A minibinder against a HEPN domain-containing protein

The binder covers a mostly helical surface on a HEPN domain-containing protein from a Candidatus Bathyarchaeota archaeon. Methionines, leucines, phenylalanines and tyrosines make up much of this surface, with charged side chains scattered around them. The binder, 69 residues long, lays its second and third helices across it.

Target sequence: MSNDKIVIKTKHGELSLEQLAEAQHGMAHLMKEVGERYHVLYYAARALNWKLAQYQLNQVIALFRIGATLRPKFTEDLNGFIKMHFHPMSEAIRAQDFTKNMDTPSSISCSQKTHPRCTT

Starting binder: MSFKDEMKKLIENIKSEEEFFEAFMELAGYMSPIIFSAGKEGSPEDVKEMEEALELERELVEKYDEQFN

Backbone model:
């Protein structure tokens, strides 16, 4: 019991918990990567490349789950966002049915007609 | 005031990580219902809104890097 330091064995050697924590990406890096993948997701949809869109969406979900693990004060918000937005988006790709993604805000009577997404 | 104008003011006045996170989630939530329809069917308005939101997201990340890194 002379060494209280916890170490994690990796394929390249041992890391302390302190070293592992220091190597973790910050929130800005995680948010930057999410933004880049949203950009690719948009262009995948433009190209009708739904396999690429699903891959990028899965990576965004993984990034949100990492954030929910590493930043406890954001856990509920990030997990809730996955369920509210990313799961329906993944289902739309799987079903090849995007009417739900387009239909809800624009096909329902929109009380905020000045909102950019509300078109008649 | 447009969504773009509101988000620019919000980003300019961010003072905490919590406000930054809220702004990021607001942008992500704005984009998620339109991202596939803007990509697939591409009405000019939806395309404009999507591209403006992506630009705002870039500005937000740059602001965070300046302020918290």

All structures and binding outcomes here are computed, not measured. Each candidate is made from, and compared with, the best design so far, called the reference. Swaps are always in the binder, and target residues are identified as such.

1. The first candidate combines Glu17→Leu, Met25→Trp, Pro33→Leu and Ile34→Tyr, all in helix 2. Met25 rests against target Phe64, Leu78 and Phe81, while the other three only graze the surface. When you put these swaps into the binder, predicted affinity falls sharply, and the starting design stays. No reliable bound structure emerges, so the loss cannot be traced to any one swap.

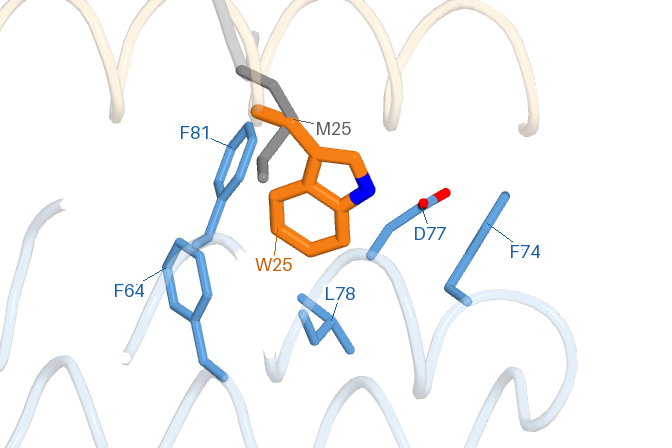
Met25→Trp is shown with the old side chain in gray, the new one in orange, and target residues including Phe64, Leu78 and Phe81 in blue. Here and below, any dashes link polar atoms that lie close in one sampled model; a bond that most other predictions lack is treated as absent in the text.

2. Next come Ile34→Val and Ile35→Ser in helix 2, Glu41→Ser in the following loop and Asp65→Pro in helix 3. Only Ile35 is well engaged, against target Tyr38, Leu41 and Tyr42. As a variant of the reference, this is predicted to be a much weaker binder and is dropped. Ser35 merely brushes those residues, the binder shifts, and its Ser32 loses a hydrogen bond to target His85. Lost hydrophobic bulk is a plausible cause, though proline may also disturb helix 3.

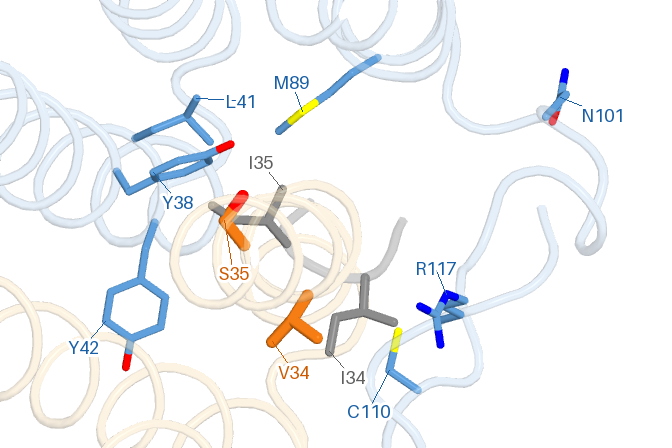
Ile35→Ser and Ile34→Val are shown with target Tyr38, Leu41, Tyr42 and Met89.

3. This candidate carries Glu18→Gly and Ala38→Gln in helix 2, with Glu57→Gln and Val61→Tyr in helix 3. Glu18 forms a salt bridge with target Lys73, Ala38 grazes target Tyr42, Glu57 lies on target Gly35, and Val61 meets target Met31 and Lys32. Relative to the reference, the swaps greatly weaken the modelled association and are discarded. Gln38 gains packing on target Tyr42 and Ala45, but the binder moves, the salt bridge disappears and Tyr61 keeps only target Lys32. The losses probably outweigh the gains.

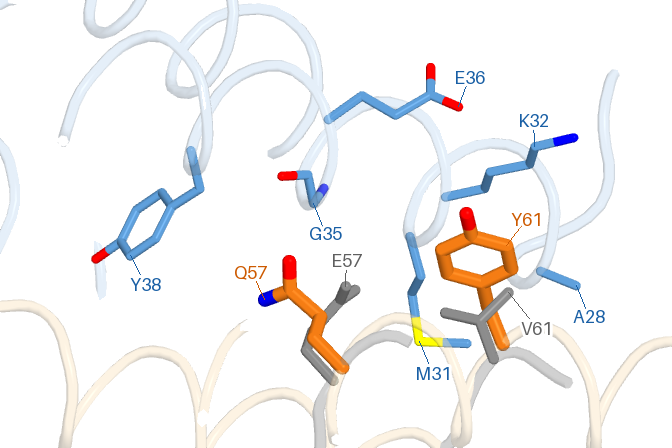
Val61→Tyr and Glu57→Gln are shown with target Met31, Lys32 and Gly35.

4. Glu49→Ala changes a helix 3 residue that has no lasting contact with the target. When you make this swap, predicted affinity rises, and the candidate becomes the reference. Ala49 makes no lasting contact either, and binder Ile35 loses its packing on target Tyr38, so the contacts do not explain the gain. Alanine may help stabilize the helix.

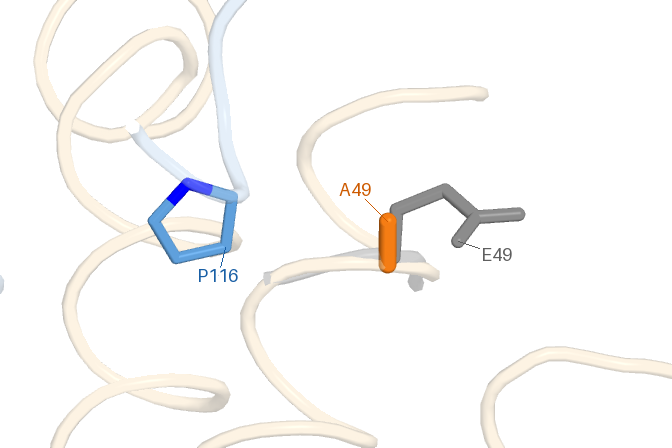
Glu49→Ala is shown with target Pro116.

5. Ser37→Val replaces a helix 2 serine that just reaches target Met102. This variant is predicted to be about as effective a binder as the reference and is not kept. Val37 settles against target Met102 and binder Ile35 regains target Tyr38, but apparently these contacts add little.

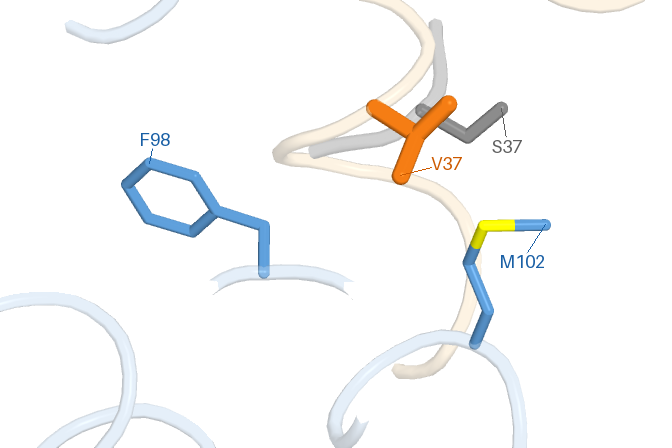
Ser37→Val is shown with target Phe98 and Met102.

6. Lys40→Trp in the loop is paired with Leu54→Glu in helix 3. Lys40 lies against target Leu48, Trp50 and Phe98, and Leu54 against target His39. The pair greatly weakens the computed association relative to the reference, which stays. Glu54 still meets target His39, but Trp40 trades the lysine's partners for target Gln96, and the shifted binder's Phe36 loses target Trp50 and Ile93. Either the bulky ring or the new charge could be responsible.

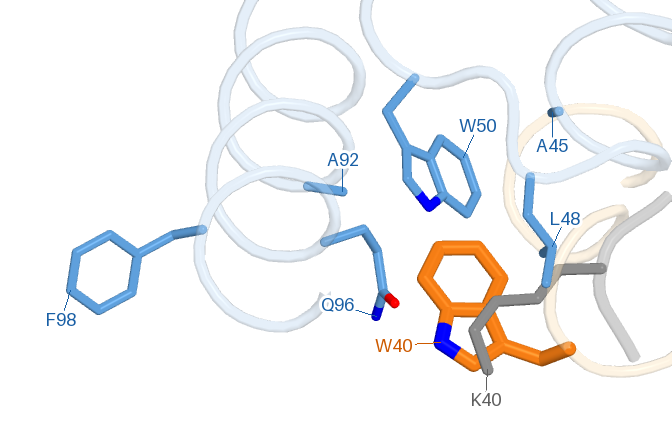
Lys40→Trp is shown with target Leu48, Trp50, Gln96 and Phe98.

7. Ser32→Asn in helix 2 comes with Asp46→Asn in helix 3. Ser32 hydrogen-bonds to target His85, whereas Asp46 has no regular partner. When you put both into the binder, predicted affinity rises, making this the new reference. The binder shifts, with Asn32 hydrogen-bonding to target Tyr38 and touching target Met89, and Asn46 hydrogen-bonding to target Tyr42. Amides suit tyrosines, which offer both a hydroxyl and a ring to lean on, although the two swaps' contributions cannot be separated.

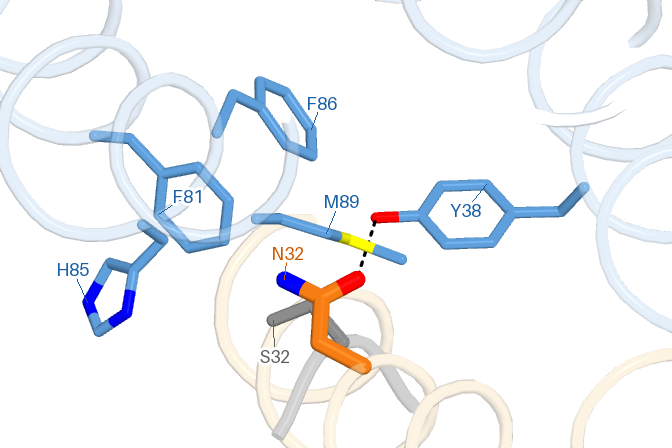
Ser32→Asn is shown with target Tyr38, His85 and Met89.

8. Here the swaps are Met25→Phe and Glu62→Asp. Met25 now contacts target Asp77, Leu78 and Phe81, while Glu62 in helix 3 has no stable contact. As a variant of the reference, this is expected to bind about equally well and is set aside. Phe25 adds target Phe64, but binder Gly42 loses a backbone hydrogen bond to target Arg46, so the effects may cancel.

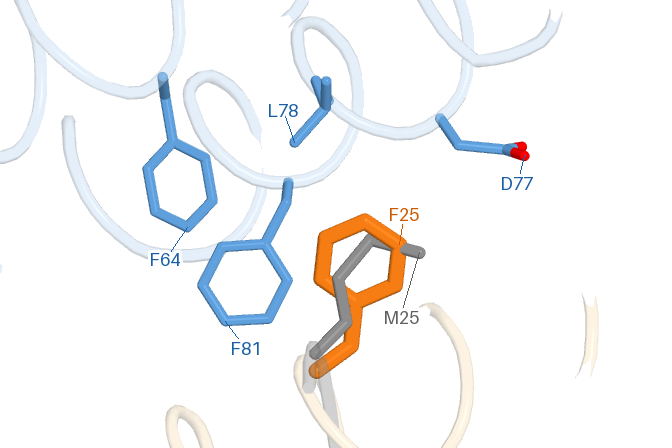
Met25→Phe is shown with target Phe64, Asp77, Leu78 and Phe81.

9. Val47→Arg alters a helix 3 residue that sits against target Tyr42 and Arg46, its backbone hydrogen-bonded to the tyrosine. The swap leaves the predicted association essentially unaltered, and the reference stands. Arg47 keeps the backbone bond but brings a positive charge near target Arg46, whose bond to binder Gly42 is lost. Solvent may soften the repulsion.

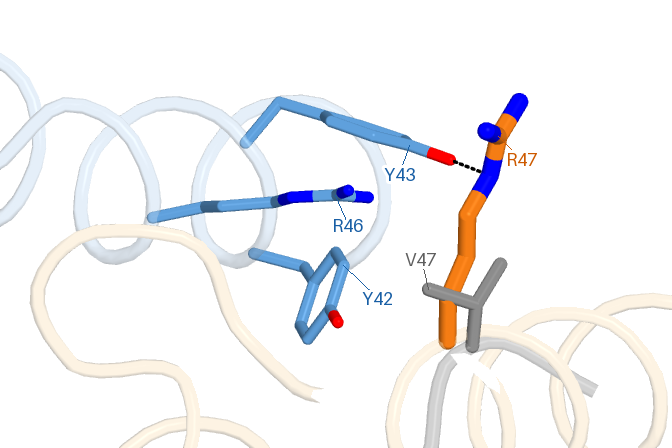
Val47→Arg is shown with target Tyr42, Tyr43 and Arg46.

10. Met25→Phe returns, now with Asp65→Gln. Met25 touches target Asp77, Leu78 and Phe81, and Asp65 rests on target Ala28. When you introduce the pair, predicted affinity holds, and neither swap is kept. Gln65 preserves its contact and Phe25 again reaches target Phe64, suggesting that this extra aromatic contact is not enough to matter here.

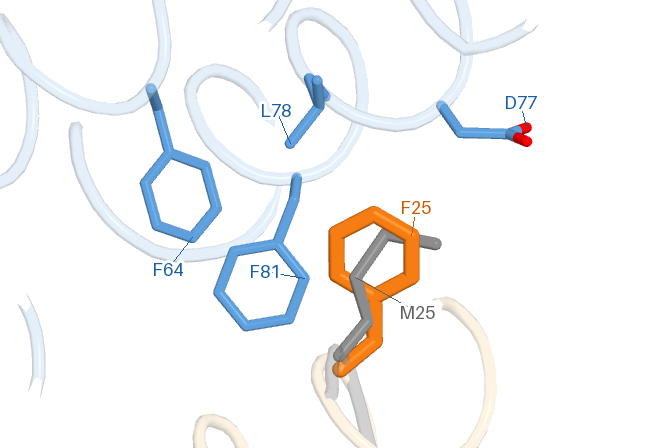
Met25→Phe is shown among target Phe64, Asp77, Leu78 and Phe81.

11. Leu54→Lys replaces a leucine that now lies against both Tyr38 and His39 of the target. The variant is predicted to be a far weaker binder than the reference and is dropped. Lys54 retains only target His39, and binder Asn46 and Val47 both lose their hydrogen bonds to target Tyr42. Since the swap comes alone, it points to leucine's nonpolar packing as a support for this stretch of helix 3.

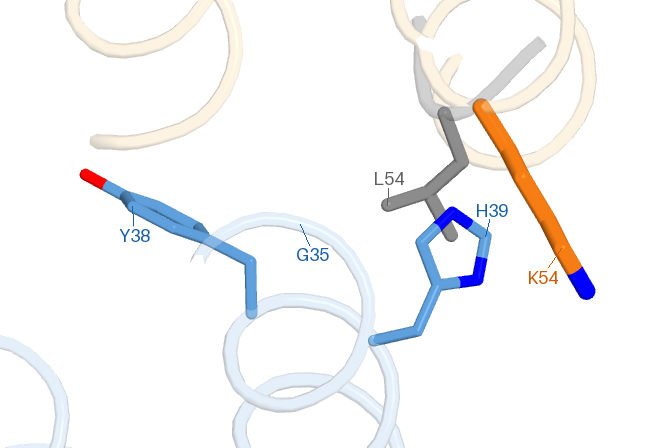
Leu54→Lys is shown with target Gly35, Tyr38 and His39.

12. Asn46→Lys and Leu54→His change the residues that hydrogen-bond to target Tyr42 and cover target Tyr38 and His39, respectively. Relative to the reference, they weaken the modelled association and are not retained. Lys46 only skims target Tyr42, and His54 keeps target His39 but not Tyr38. Both tyrosines lose partners, consistent with a preference for leucine over the charged or polar residues tried at 54.

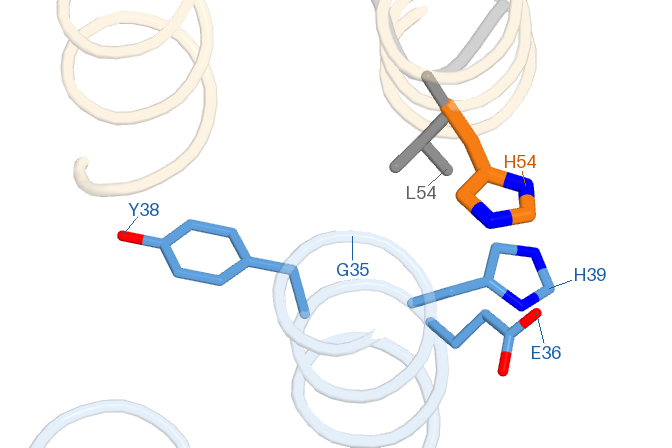
Leu54→His is shown with target Gly35, Glu36, Tyr38 and His39.

13. Phe21→Leu and Phe24→Leu replace two rings in helix 2. Phe21 contacts target Met27, Arg71, Phe74 and Leu78, and Phe24 contacts target Met31, Val34 and Phe64. When you put in both leucines, computed affinity holds about level, and the reference is unchanged. Leu21 keeps only target Phe74 and Leu24 only target Phe64. This patch seems to tolerate smaller hydrophobic residues, though the contacts do not show why.

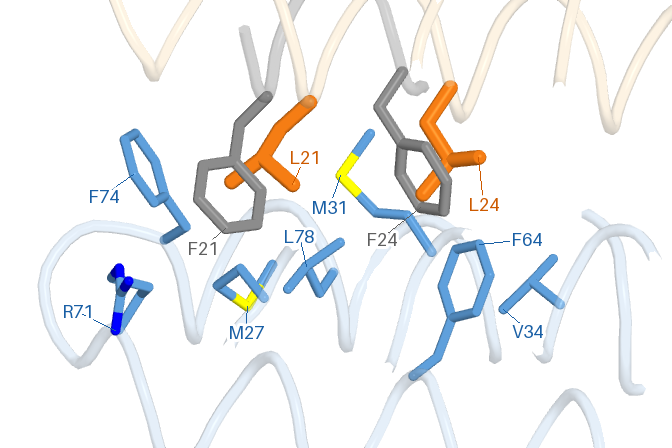
Phe21→Leu and Phe24→Leu are shown with target Met27, Met31, Phe64 and Phe74.

14. This candidate combines Glu18→Leu, Phe24→Trp, Ala38→Glu and Val61→Ala. Glu18 pairs with target Lys73, and Phe24 lies on target Met31, Val34 and Phe64. Ala38 fits against target Tyr42, Ala45 and Arg46, and Val61 against target Ala28, Met31 and Lys32. As a variant of the reference, it is predicted to bind far more weakly and is discarded. Trp24 adds target Met27 and Leu78, but the salt bridge is gone, Glu38 finds no stable partner, and binder Gly42 and Asn46 lose their hydrogen bonds. Glutamate may fit poorly in alanine's place, and the missing charge pair may add to the cost.

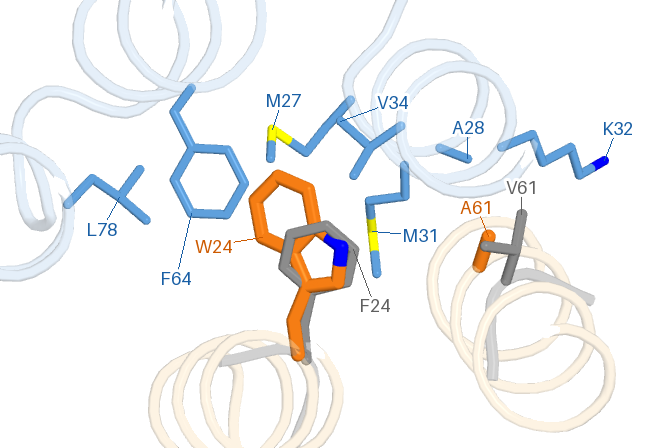
Phe24→Trp and Val61→Ala are shown with target Met27, Met31, Lys32 and Phe64.

15. Phe21→Met, Met25→Phe and Val61→Ala are joined by Asn69→Asp at the C terminus. Phe21 and Met25 flank target Leu78, Val61 touches target Ala28, Met31 and Lys32, and Asn69 has no settled contact. Relative to the reference, these swaps strengthen the predicted association, and all are carried forward. Met21 covers target Met27, Phe74 and Leu78, Phe25 adds target Phe64, and Asp69 meets target Ala28, which Ala61 gives up. New salt bridges join binder Glu17 to target Lys73 and binder Asp65 to target Lys32. Repacking may let these charges pair, but no single swap can take the credit.

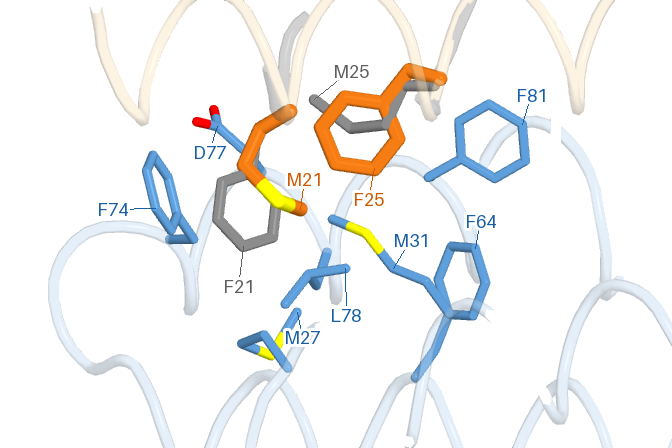
Phe21→Met and Met25→Phe are shown with target Met27, Phe64, Phe74, Leu78 and Phe81.

16. Glu26→Ala changes a helix 2 residue with no persistent target contact. When you make the swap, predicted affinity holds, and the reference stays. Ala26 is likewise unengaged, which probably explains the indifference.

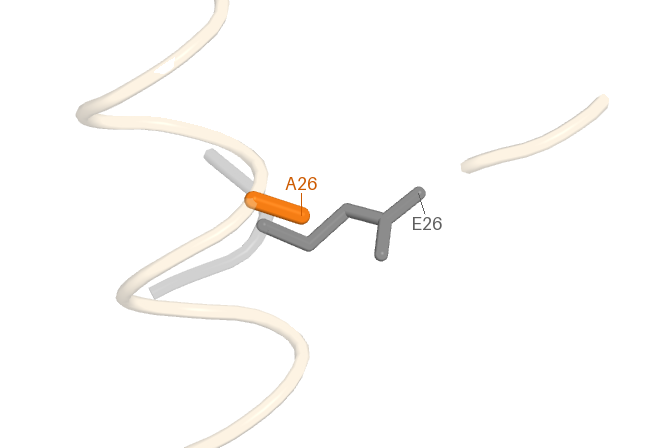
Glu26→Ala is shown with no target residue close enough to draw.

The best design overall is candidate 15, which is predicted to bind far better than the start and has a confidently modelled interface. It carries Phe21→Met, Met25→Phe, Ser32→Asn, Asp46→Asn, Glu49→Ala, Val61→Ala and Asn69→Asp.

Final binder: MSFKDEMKKLIENIKSEEEFMEAFFELAGYMNPIIFSAGKEGSPENVKAMEEALELERELAEKYDEQFD

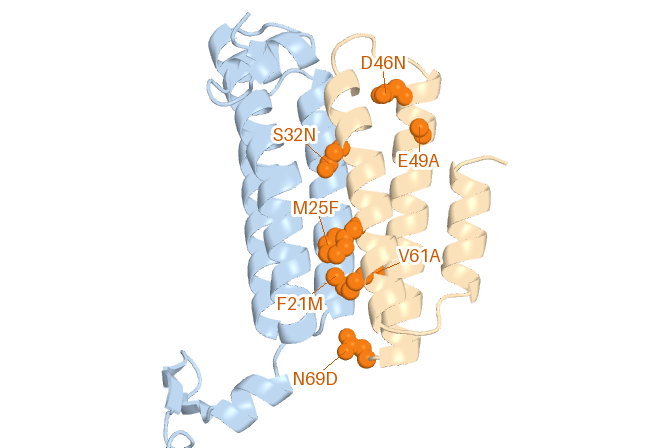
The whole final complex is shown with the target in pale blue, the binder in pale orange and the side chains that differ from the start as orange spheres.

Against this target, the predictions favor hydrophobic side chains at binder positions 21, 24 and 25, covering target Met27, Met31, Phe64, Phe74, Leu78 and Phe81, with some latitude in size. Around target Tyr38 and Tyr42 they appear more selective, favoring hydrogen-bonding asparagines at binder positions 32 and 46, nonpolar packing from Ile35 and Leu54, and a small residue at 38. They also favor acidic residues at 17, 18 and 65, facing target Arg71, Lys73 and Lys32, and alanine at 49, away from the contacts.

The clearest thing to avoid is lysine at binder position 54, and probably other polar residues there. Serine at 35, tryptophan at 40, lysine at 46, larger polar residues at 38 and removal of Glu18 also accompany weaker predicted binding, though only in combination with other swaps. Extra contacts alone are a poor guide, since several candidates gain them with no rise in predicted affinity.